# An antibody Fv against an archaeal AsnC/Lrp domain

A glutamate on a short loop of the target sat in the middle of the modelled binding site, ringed by basic side chains from the antibody. The target was an AsnC/Lrp ligand binding domain-containing transcription regulator from a Candidatus Bathyarchaeota archaeon. All structures and binding effects described here were computed, and only experiments could confirm them.

Target sequence: MRAYILVDIQPGRESDILTHLATVEGIVYADVVHGAFDLVVVLEGDPETIDKTIMRIRRLPYVKKTESMLSFHPTSWEELSYELSSGTMAKSRVERT

Starting Fv: VH: QVQLVQSGAELKKPGSSVKVSCKASGYDIADSVMNWVKQAPGQGLEWIGRINPYFDEIHYNQDFKDKATLTVDKSTNTAYMELSSLRSEDTAVYYCARRIFTYFADWGQGTLVTVSS VL: DIQMTQSPSTLSASVGDRVTITCKASENVGTTVSWYQQKPGKAPKLLIYGASTLQTGVPSRFSGSGSGTDFTLTISSLQPDDFATYYCGQKSYYSFTFGQGTKVEVK

The predicted pose of the binder on its target:
Amino acid sequence: MRAYILVDIQPGRESDILTHLATVEGIVYADVVHGAFDLVVVLEGDPETIDKTIMRIRRLPYVKKTESMLSFHPTSWEELSYELSSGTMAKSRVERT
Amino acid sequence: QVQLVQSGAELKKPGSSVKVSCKASGYDIADSVMNWVKQAPGQGLEWIGRINPYFDEIHYNQDFKDKATLTVDKSTNTAYMELSSLRSEDTAVYYCARRIFTYFADWGQGTLVTVSS
Amino acid sequence: DIQMTQSPSTLSASVGDRVTITCKASENVGTTVSWYQQKPGKAPKLLIYGASTLQTGVPSRFSGSGSGTDFTLTISSLQPDDFATYYCGQKSYYSFTFGQGTKVEVK
Repeated sequence: MRAYILVDIQPGRESDILTHLATVEGIVYADVVHGAFDLVVVLEGDPETIDKTIMRIRRLPYVKKTESMLSFHPTSWEELSYELSSGTMAKSRVERT
Repeated sequence: QVQLVQSGAELKKPGSSVKVSCKASGYDIADSVMNWVKQAPGQGLEWIGRINPYFDEIHYNQDFKDKATLTVDKSTNTAYMELSSLRSEDTAVYYCARRIFTYFADWGQGTLVTVSS
Repeated sequence: DIQMTQSPSTLSASVGDRVTITCKASENVGTTVSWYQQKPGKAPKLLIYGASTLQTGVPSRFSGSGSGTDFTLTISSLQPDDFATYYCGQKSYYSFTFGQGTKVEVK
């Protein structure tokens, strides 16, 4: 299961929070973004593990708020690319957006 | 410039213990997860355990939980692994490795521990 | 509890060959796989993380692919510096598992 966590942090603390995020179990990737939120954090695990990881992220210093997006159809970019390149367009995978 | 410098080779007798050090430079050891890995002569890599000093958490591979003890001294920026009740099968090179997210980004040079009578 | 089955155990190849090494996870692990290179007497070195992301400073002839259970490391054109042993590794929530290794040696 994959989840995308949008994180809003105290301005100017992006590198500090990335250092801390690297220690959190269940996080596979994090990136600084521009927009309504400051970070995108990618989690992988079962639902209980994902929830545990979100709670740990929310307790990190400089974290103001988080919003969670769960993948209802956990398709990797590789799987989607293979289906598109093979001329097979899985209706359910394209319709997710 | 992240570096992990391990203590020198050790020659030990069965039944004794050894404490291997891993001194970190270029980052604060309190803000990272330190892992330890065993490689017996001619064999593959075997994960021993990890210590997360940020959350005060330690987890061991079940095969090592009665063998290895992991600690961190934040004031000297140094991680330690102690191996107890040494036996000949504990003869190996031991590595420390810094974890970032899901991978081991930086590795120490290794410490050879030899257990012989 | 996750097992990583790496194949082949040994591979003989020549400079210029395309080399493919596989790892199979005992269950779906998403993209939590990394690849390491180790030369005799040296520490392992990270090549690829997140199944497919190349570590900084690693030559572009190395690539990784896979998601779920099946993972592949590819060397597009083997160079003399690439004769080494390669390991996959998988991060579970609290632990880590290595594959048994693939030795790439001179044909």

Residues are numbered sequentially along each chain, not by an antibody scheme. In the starting model the glutamate, target Glu25, formed salt bridges with heavy-chain Arg50 and Arg99 and light-chain Lys91. CDR-H2 lay against the target's helices, CDR-H3 reached the strand from Val28 to Ala30, and CDR-L1 met target Glu44. Each variant was made from, and compared with, the reference, meaning the best design up to that point.

## CDR-H3 and CDR-L1

Heavy-chain I100P made predicted binding much weaker. Ile100, in CDR-H3, had only grazed target Ala22, yet with proline the Fv could not be placed reliably on the target. Proline restricts the backbone and removes its amide hydrogen, so the replacement may have distorted the loop.

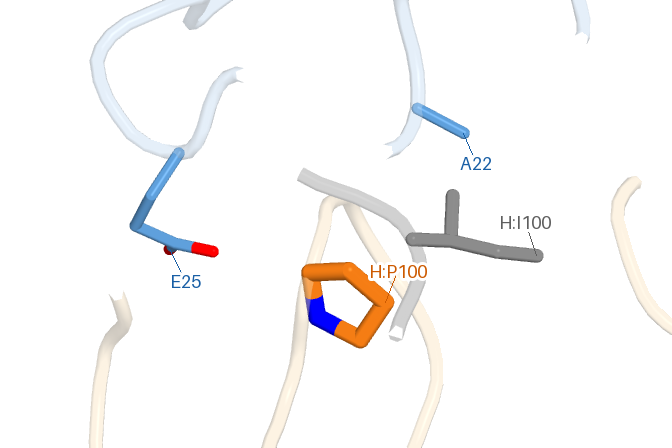
Heavy-chain I100P, with the old side chain in gray, the new one in orange, and target Ala22 and Glu25 in blue. Only one of the repeated predictions is pictured each time, with dashes for its possible hydrogen bonds; the discussion ignores those that don't recur across predictions.

Next door, heavy-chain R99E was expected to hurt greatly. Arg99 had formed a salt bridge with target Glu25 and a hydrogen bond to the backbone of target Thr23, whereas the variant had no dependable binding geometry. The new carboxylate would face Glu25, probably turning attraction into repulsion.

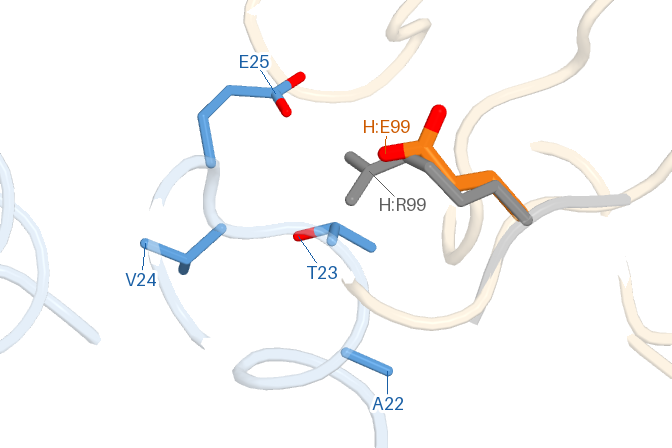
Heavy-chain R99E, laid onto the reference pose, beside target Ala22, Thr23, Val24 and Glu25.

With light-chain N28K, predicted binding was stronger, and this variant became the reference. Neither asparagine nor lysine at this CDR-L1 position kept a stable contact with the target, and elsewhere heavy-chain Asp31 stopped resting against target Thr19. The contacts did not explain the gain, although longer-range attraction to acidic target residues was a possibility.

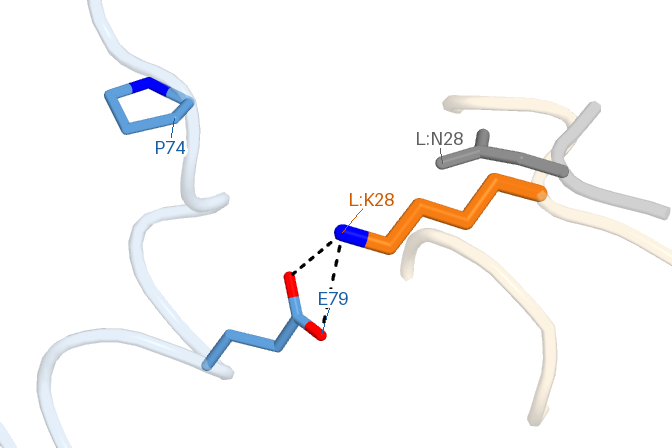
Light-chain N28K, shown with target Pro74 and Glu79.

Light-chain T31K, in the same loop, gave far weaker predicted binding. Thr31 had hydrogen-bonded to target Arg2 and Glu44, and its backbone also bonded to Glu44. With lysine, no convincing complex emerged. A short hydroxyl side chain seemed to suit this spot between opposite charges, where a long cation might overshoot Glu44 and be repelled by Arg2.

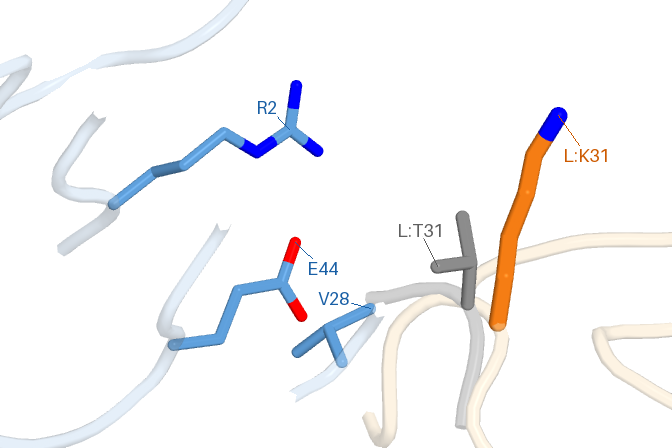
Light-chain T31K beside target Arg2, Val28 and Glu44.

## The CDR-H1 and CDR-H2 edge

Heavy-chain D28N was expected to help and was carried forward alongside light-chain N28K. This CDR-H1 position had no lasting contact with the target before or after, so no direct interaction accounted for the result. Both retained replacements made the Fv's net charge more positive, which suggested a general electrostatic effect without establishing one.

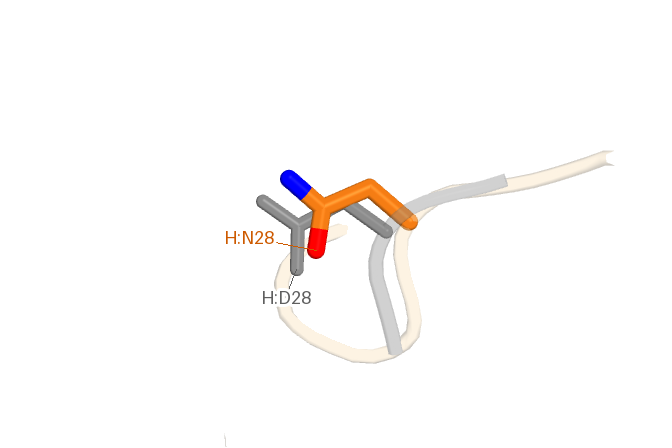
Heavy-chain D28N, with no target residue near enough to be drawn.

Predicted binding was stronger again with heavy-chain P53V, which joined the reference. Neither proline nor valine engaged the target steadily, but the next residue in CDR-H2, Tyr54, now leaned on target Thr23. Removing the proline ring may have let the loop settle so that its aromatic neighbour fitted better.

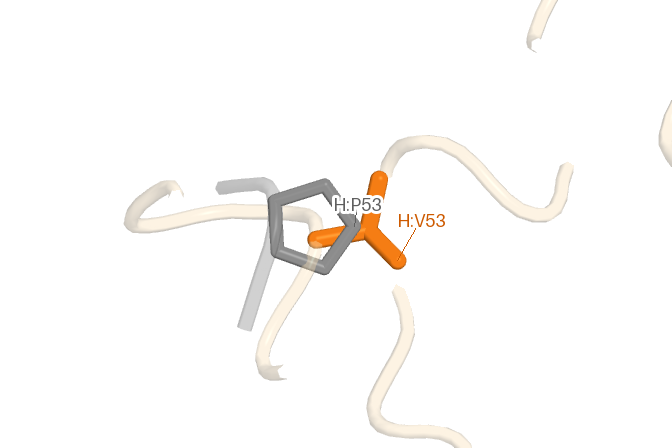
Heavy-chain P53V, with no target residue within drawing distance.

Heavy-chain S32G left predicted binding about the same and was not kept. Serine at this CDR-H1 position had only brushed target Thr23, and glycine did likewise. The serine hydroxyl apparently contributed little, and the added backbone freedom brought no evident benefit.

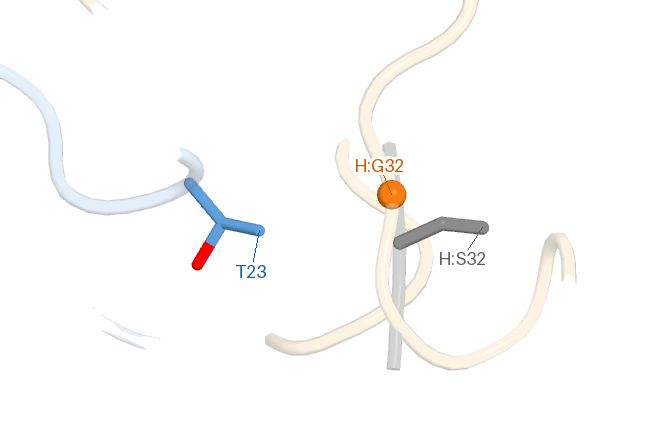
Heavy-chain S32G next to target Thr23.

## CDR-H3 along the target's Glu25 loop

Heavy-chain R99L weakened predicted binding. Arginine's salt bridge to target Glu25 and hydrogen bond to the Thr23 backbone gave way to a faint contact between leucine and target Ala22. Elsewhere in the heavy chain, Tyr54 lost its hydrogen bond to target His20, Phe101 lost its backbone bond to target Ala22, and Phe55 exchanged contact with target Leu60 for Thr23. Heavy-chain Arg50 gained packing against Glu25, but heavy-chain Glu57 also came close to that like charge. Arg99 thus appeared both to pair with the glutamate and to keep the surrounding loops in register.

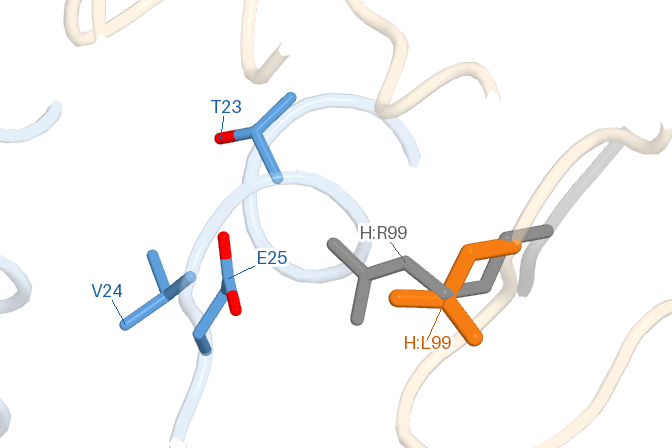
Heavy-chain R99L facing target Thr23, Val24 and Glu25.

Heavy-chain T102I was expected to hurt severely. Thr102 had made only glancing contact with target Ile27 and Val28, but the isoleucine variant could not be positioned with confidence. Such slight contacts did not readily explain the loss. One possibility was that this part of CDR-H3 needed a polar group beside the target's backbone.

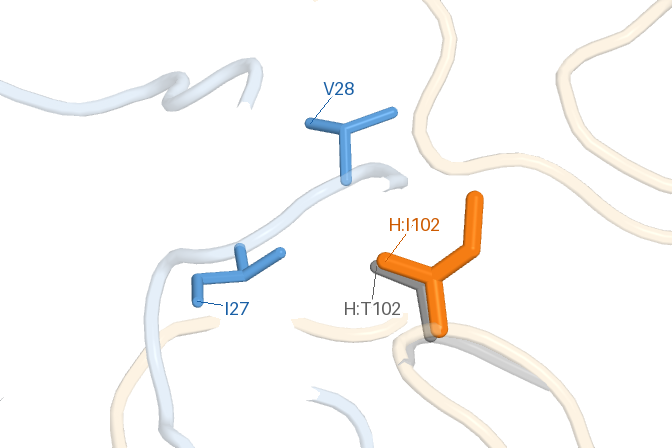
Heavy-chain T102I, laid onto the reference pose, near target Ile27 and Val28.

Predicted binding was much weaker with heavy-chain R99Y. Tyrosine hydrogen-bonded to target Glu25, but reproduced neither arginine's salt bridge nor its bond to the target Thr23 backbone. As with leucine, heavy-chain Tyr54 and Phe101 lost their hydrogen bonds to target His20 and Ala22, respectively, and heavy-chain Phe55 left target Leu60. A neutral hydroxyl seemed a poor substitute for the charged guanidinium group, and the rigid ring may have been harder to accommodate than leucine.

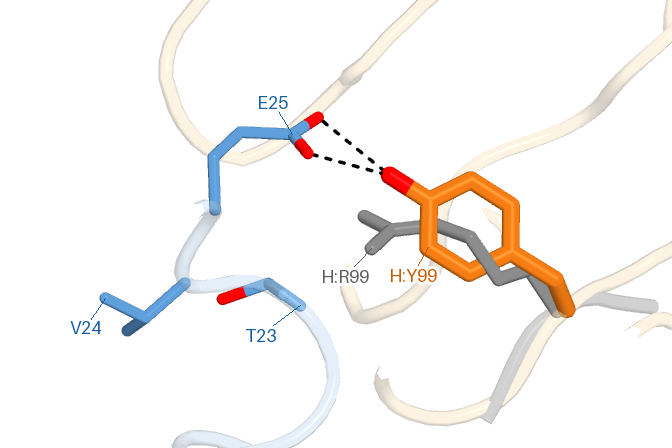
Heavy-chain R99Y beside target Thr23, Val24 and Glu25.

Heavy-chain T102H made no appreciable difference to predicted binding, so threonine stayed. In place of threonine's light touch on target Ile27 and Val28, histidine formed a hydrogen bond to the Val28 backbone. Because this larger polar residue was tolerated, the trouble with isoleucine was more plausibly its nonpolar, branched character than its size alone.

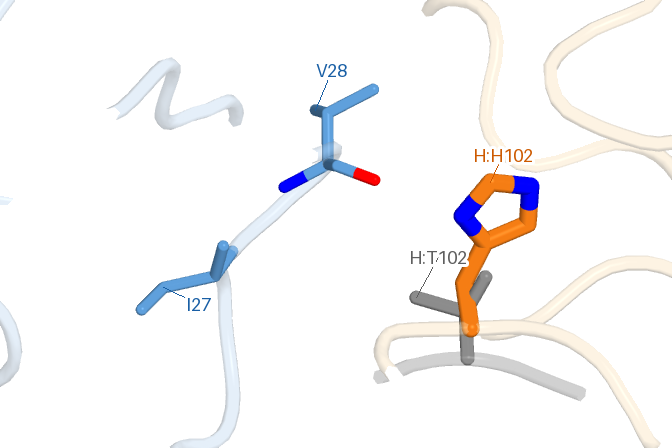
Heavy-chain T102H alongside target Ile27 and Val28.

## Around target Glu25 and Glu44

With light-chain Y93F, predicted binding was essentially unchanged, and the reference stood. Phenylalanine at this CDR-L3 position lay against target Glu25, Gly26, Thr49 and Lys52, just as tyrosine had. The tyrosine's hydrogen bond to target Thr53, seen in the starting model, was already absent from the reference. The ring therefore seemed to be the useful part of the side chain.

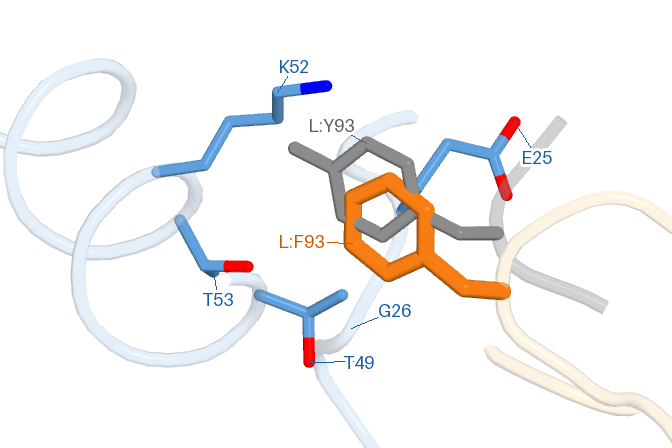
Light-chain Y93F among target Glu25, Gly26, Thr49, Lys52 and Thr53.

Heavy-chain R50K was expected neither to help nor to hurt and was not adopted. Lysine preserved the salt bridge from CDR-H2 to target Glu25. Light-chain Tyr93 gained a hydrogen bond to that glutamate's backbone and light-chain Tyr94 came to rest against it, while heavy-chain Phe55 lost touch with target Leu60. These rearrangements brought no net advantage.

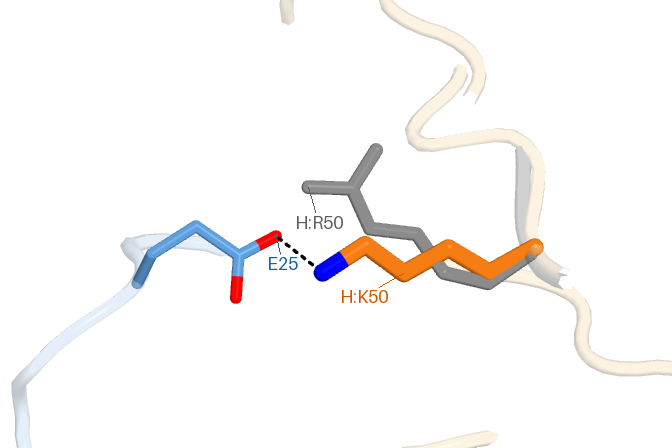
Heavy-chain R50K facing target Glu25.

Light-chain G30K led to weaker predicted binding. Glycine in CDR-L1 had scarcely reached target Glu44, whereas lysine formed a salt bridge with target Glu79, so the contacts alone did not explain the decline. Glycine can adopt backbone angles that other residues find costly, and losing that freedom may have outweighed the new ion pair.

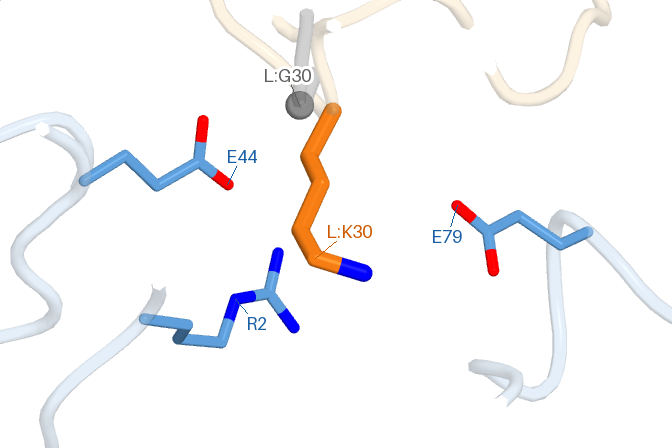
Light-chain G30K, with the reference binder laid onto the new pose, near target Arg2, Glu44 and Glu79.

Predicted binding held level with light-chain T32R, which was not carried forward. Thr32 had only skimmed target Val28 and Glu44, while arginine lay against both and made a salt bridge with Glu44. The cost of ordering and desolvating a long charged side chain may have cancelled what those contacts offered.

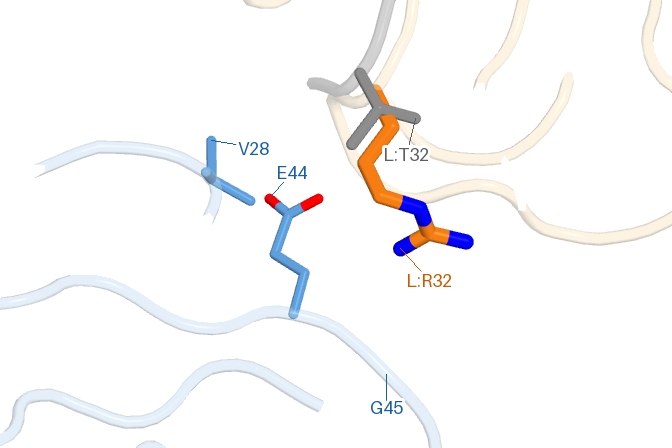
Light-chain T32R beside target Val28, Glu44 and Gly45.

## CDR-H2 and the tip of CDR-H3

Heavy-chain F55I made predicted binding far weaker. The Phe55 ring in CDR-H2 had spread across target Val24, Arg56 and Leu60, but isoleucine managed only marginal contact with Arg56. Hydrophobicity alone was apparently insufficient, as the shorter, branched side chain lacked the reach and flat face to cover this patch.

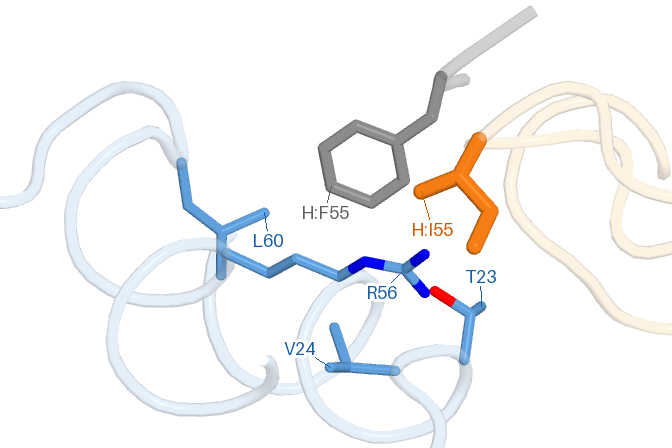
Heavy-chain F55I with target Thr23, Val24, Arg56 and Leu60.

Heavy-chain R50N had little effect on predicted binding, and the reference kept arginine. The salt bridge to target Glu25 disappeared and asparagine found no steady partner on the target, although light-chain Tyr93 gained a hydrogen bond to the Glu25 backbone. Positive charge at this position thus appeared dispensable, perhaps because heavy-chain Arg99 and light-chain Lys91 still paired with the glutamate.

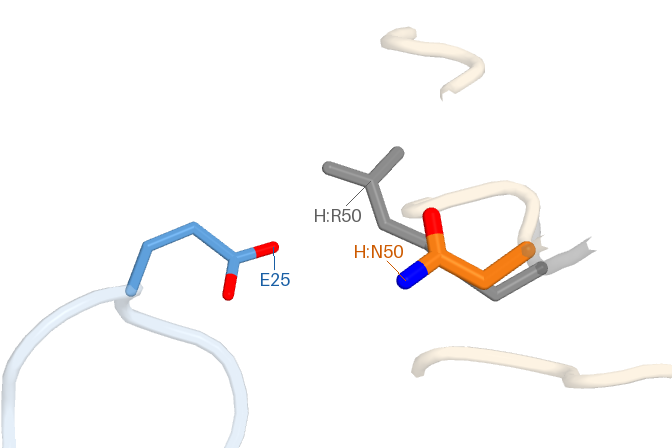
Heavy-chain R50N near target Glu25.

Heavy-chain F101L was expected to hurt badly. Phe101 had nestled among target Leu21, Ala22, Ile27, Val28, Tyr29 and Ala30, with a hydrogen bond joining its backbone to that of Ala22. In the variant the Fv took a different pose, with leucine against target Met1, Pro47, Asp51 and Leu70 and its backbone bonded to Asp51. The move suggested that the aromatic ring had anchored the original pose between helix and strand, a space that leucine probably filled less well.

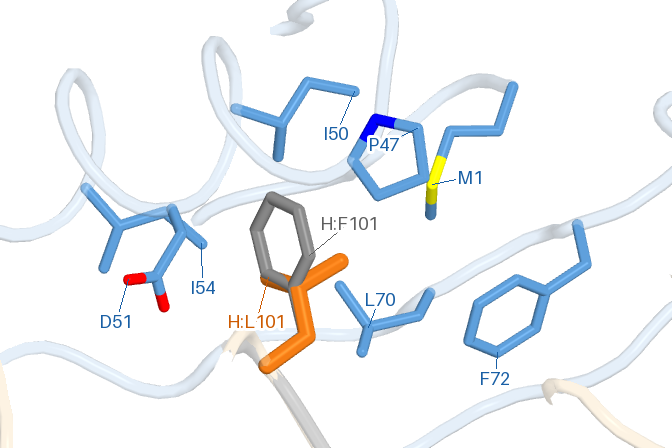
Heavy-chain F101L, with the reference binder laid onto the new pose, among target residues including Met1, Pro47, Asp51 and Leu70.

## The interface as a whole

The best design combined heavy-chain D28N/P53V with light-chain N28K. Its predicted binding was much stronger than that of the starting Fv, and its interface was modelled with confidence.

Final Fv: VH: QVQLVQSGAELKKPGSSVKVSCKASGYNIADSVMNWVKQAPGQGLEWIGRINVYFDEIHYNQDFKDKATLTVDKSTNTAYMELSSLRSEDTAVYYCARRIFTYFADWGQGTLVTVSS VL: DIQMTQSPSTLSASVGDRVTITCKASEKVGTTVSWYQQKPGKAPKLLIYGASTLQTGVPSRFSGSGSGTDFTLTISSLQPDDFATYYCGQKSYYSFTFGQGTKVEVK

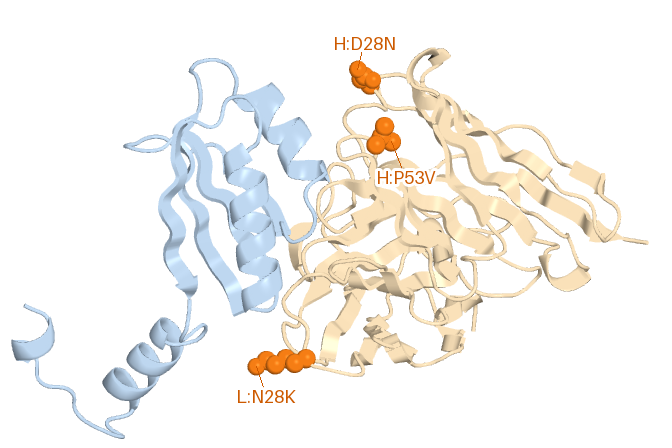
The final complex, with the target in pale blue, the binder in pale orange, and the side chains of heavy-chain D28N/P53V and light-chain N28K as orange spheres.

The predictions favored an aromatic ring at heavy-chain 101, between the target's helix and strand, and another at heavy-chain 55, over target Val24, Arg56 and Leu60. They favored arginine at heavy-chain 99, which engaged both target Glu25 and the Thr23 backbone, and threonine over lysine at light-chain 31, beside target Glu44. Either tyrosine or phenylalanine served at light-chain 93, and heavy-chain 50 accepted arginine, lysine or asparagine. Heavy-chain 102 tolerated the polar residues threonine and histidine.

The predicted gains all came from positions with no steady target contact: lysine at light-chain 28, asparagine at heavy-chain 28 and valine at heavy-chain 53. New salt bridges from CDR-L1 brought no improvement. The changes to avoid were aliphatic replacements for heavy-chain Phe55, Phe101 or Thr102, an acidic or neutral residue in place of heavy-chain Arg99, proline at heavy-chain 100, and lysine at light-chain 30 or 31. Overall, the predictions favored preserving the aromatic and arginine core while adjusting charge and loop shape around its edge.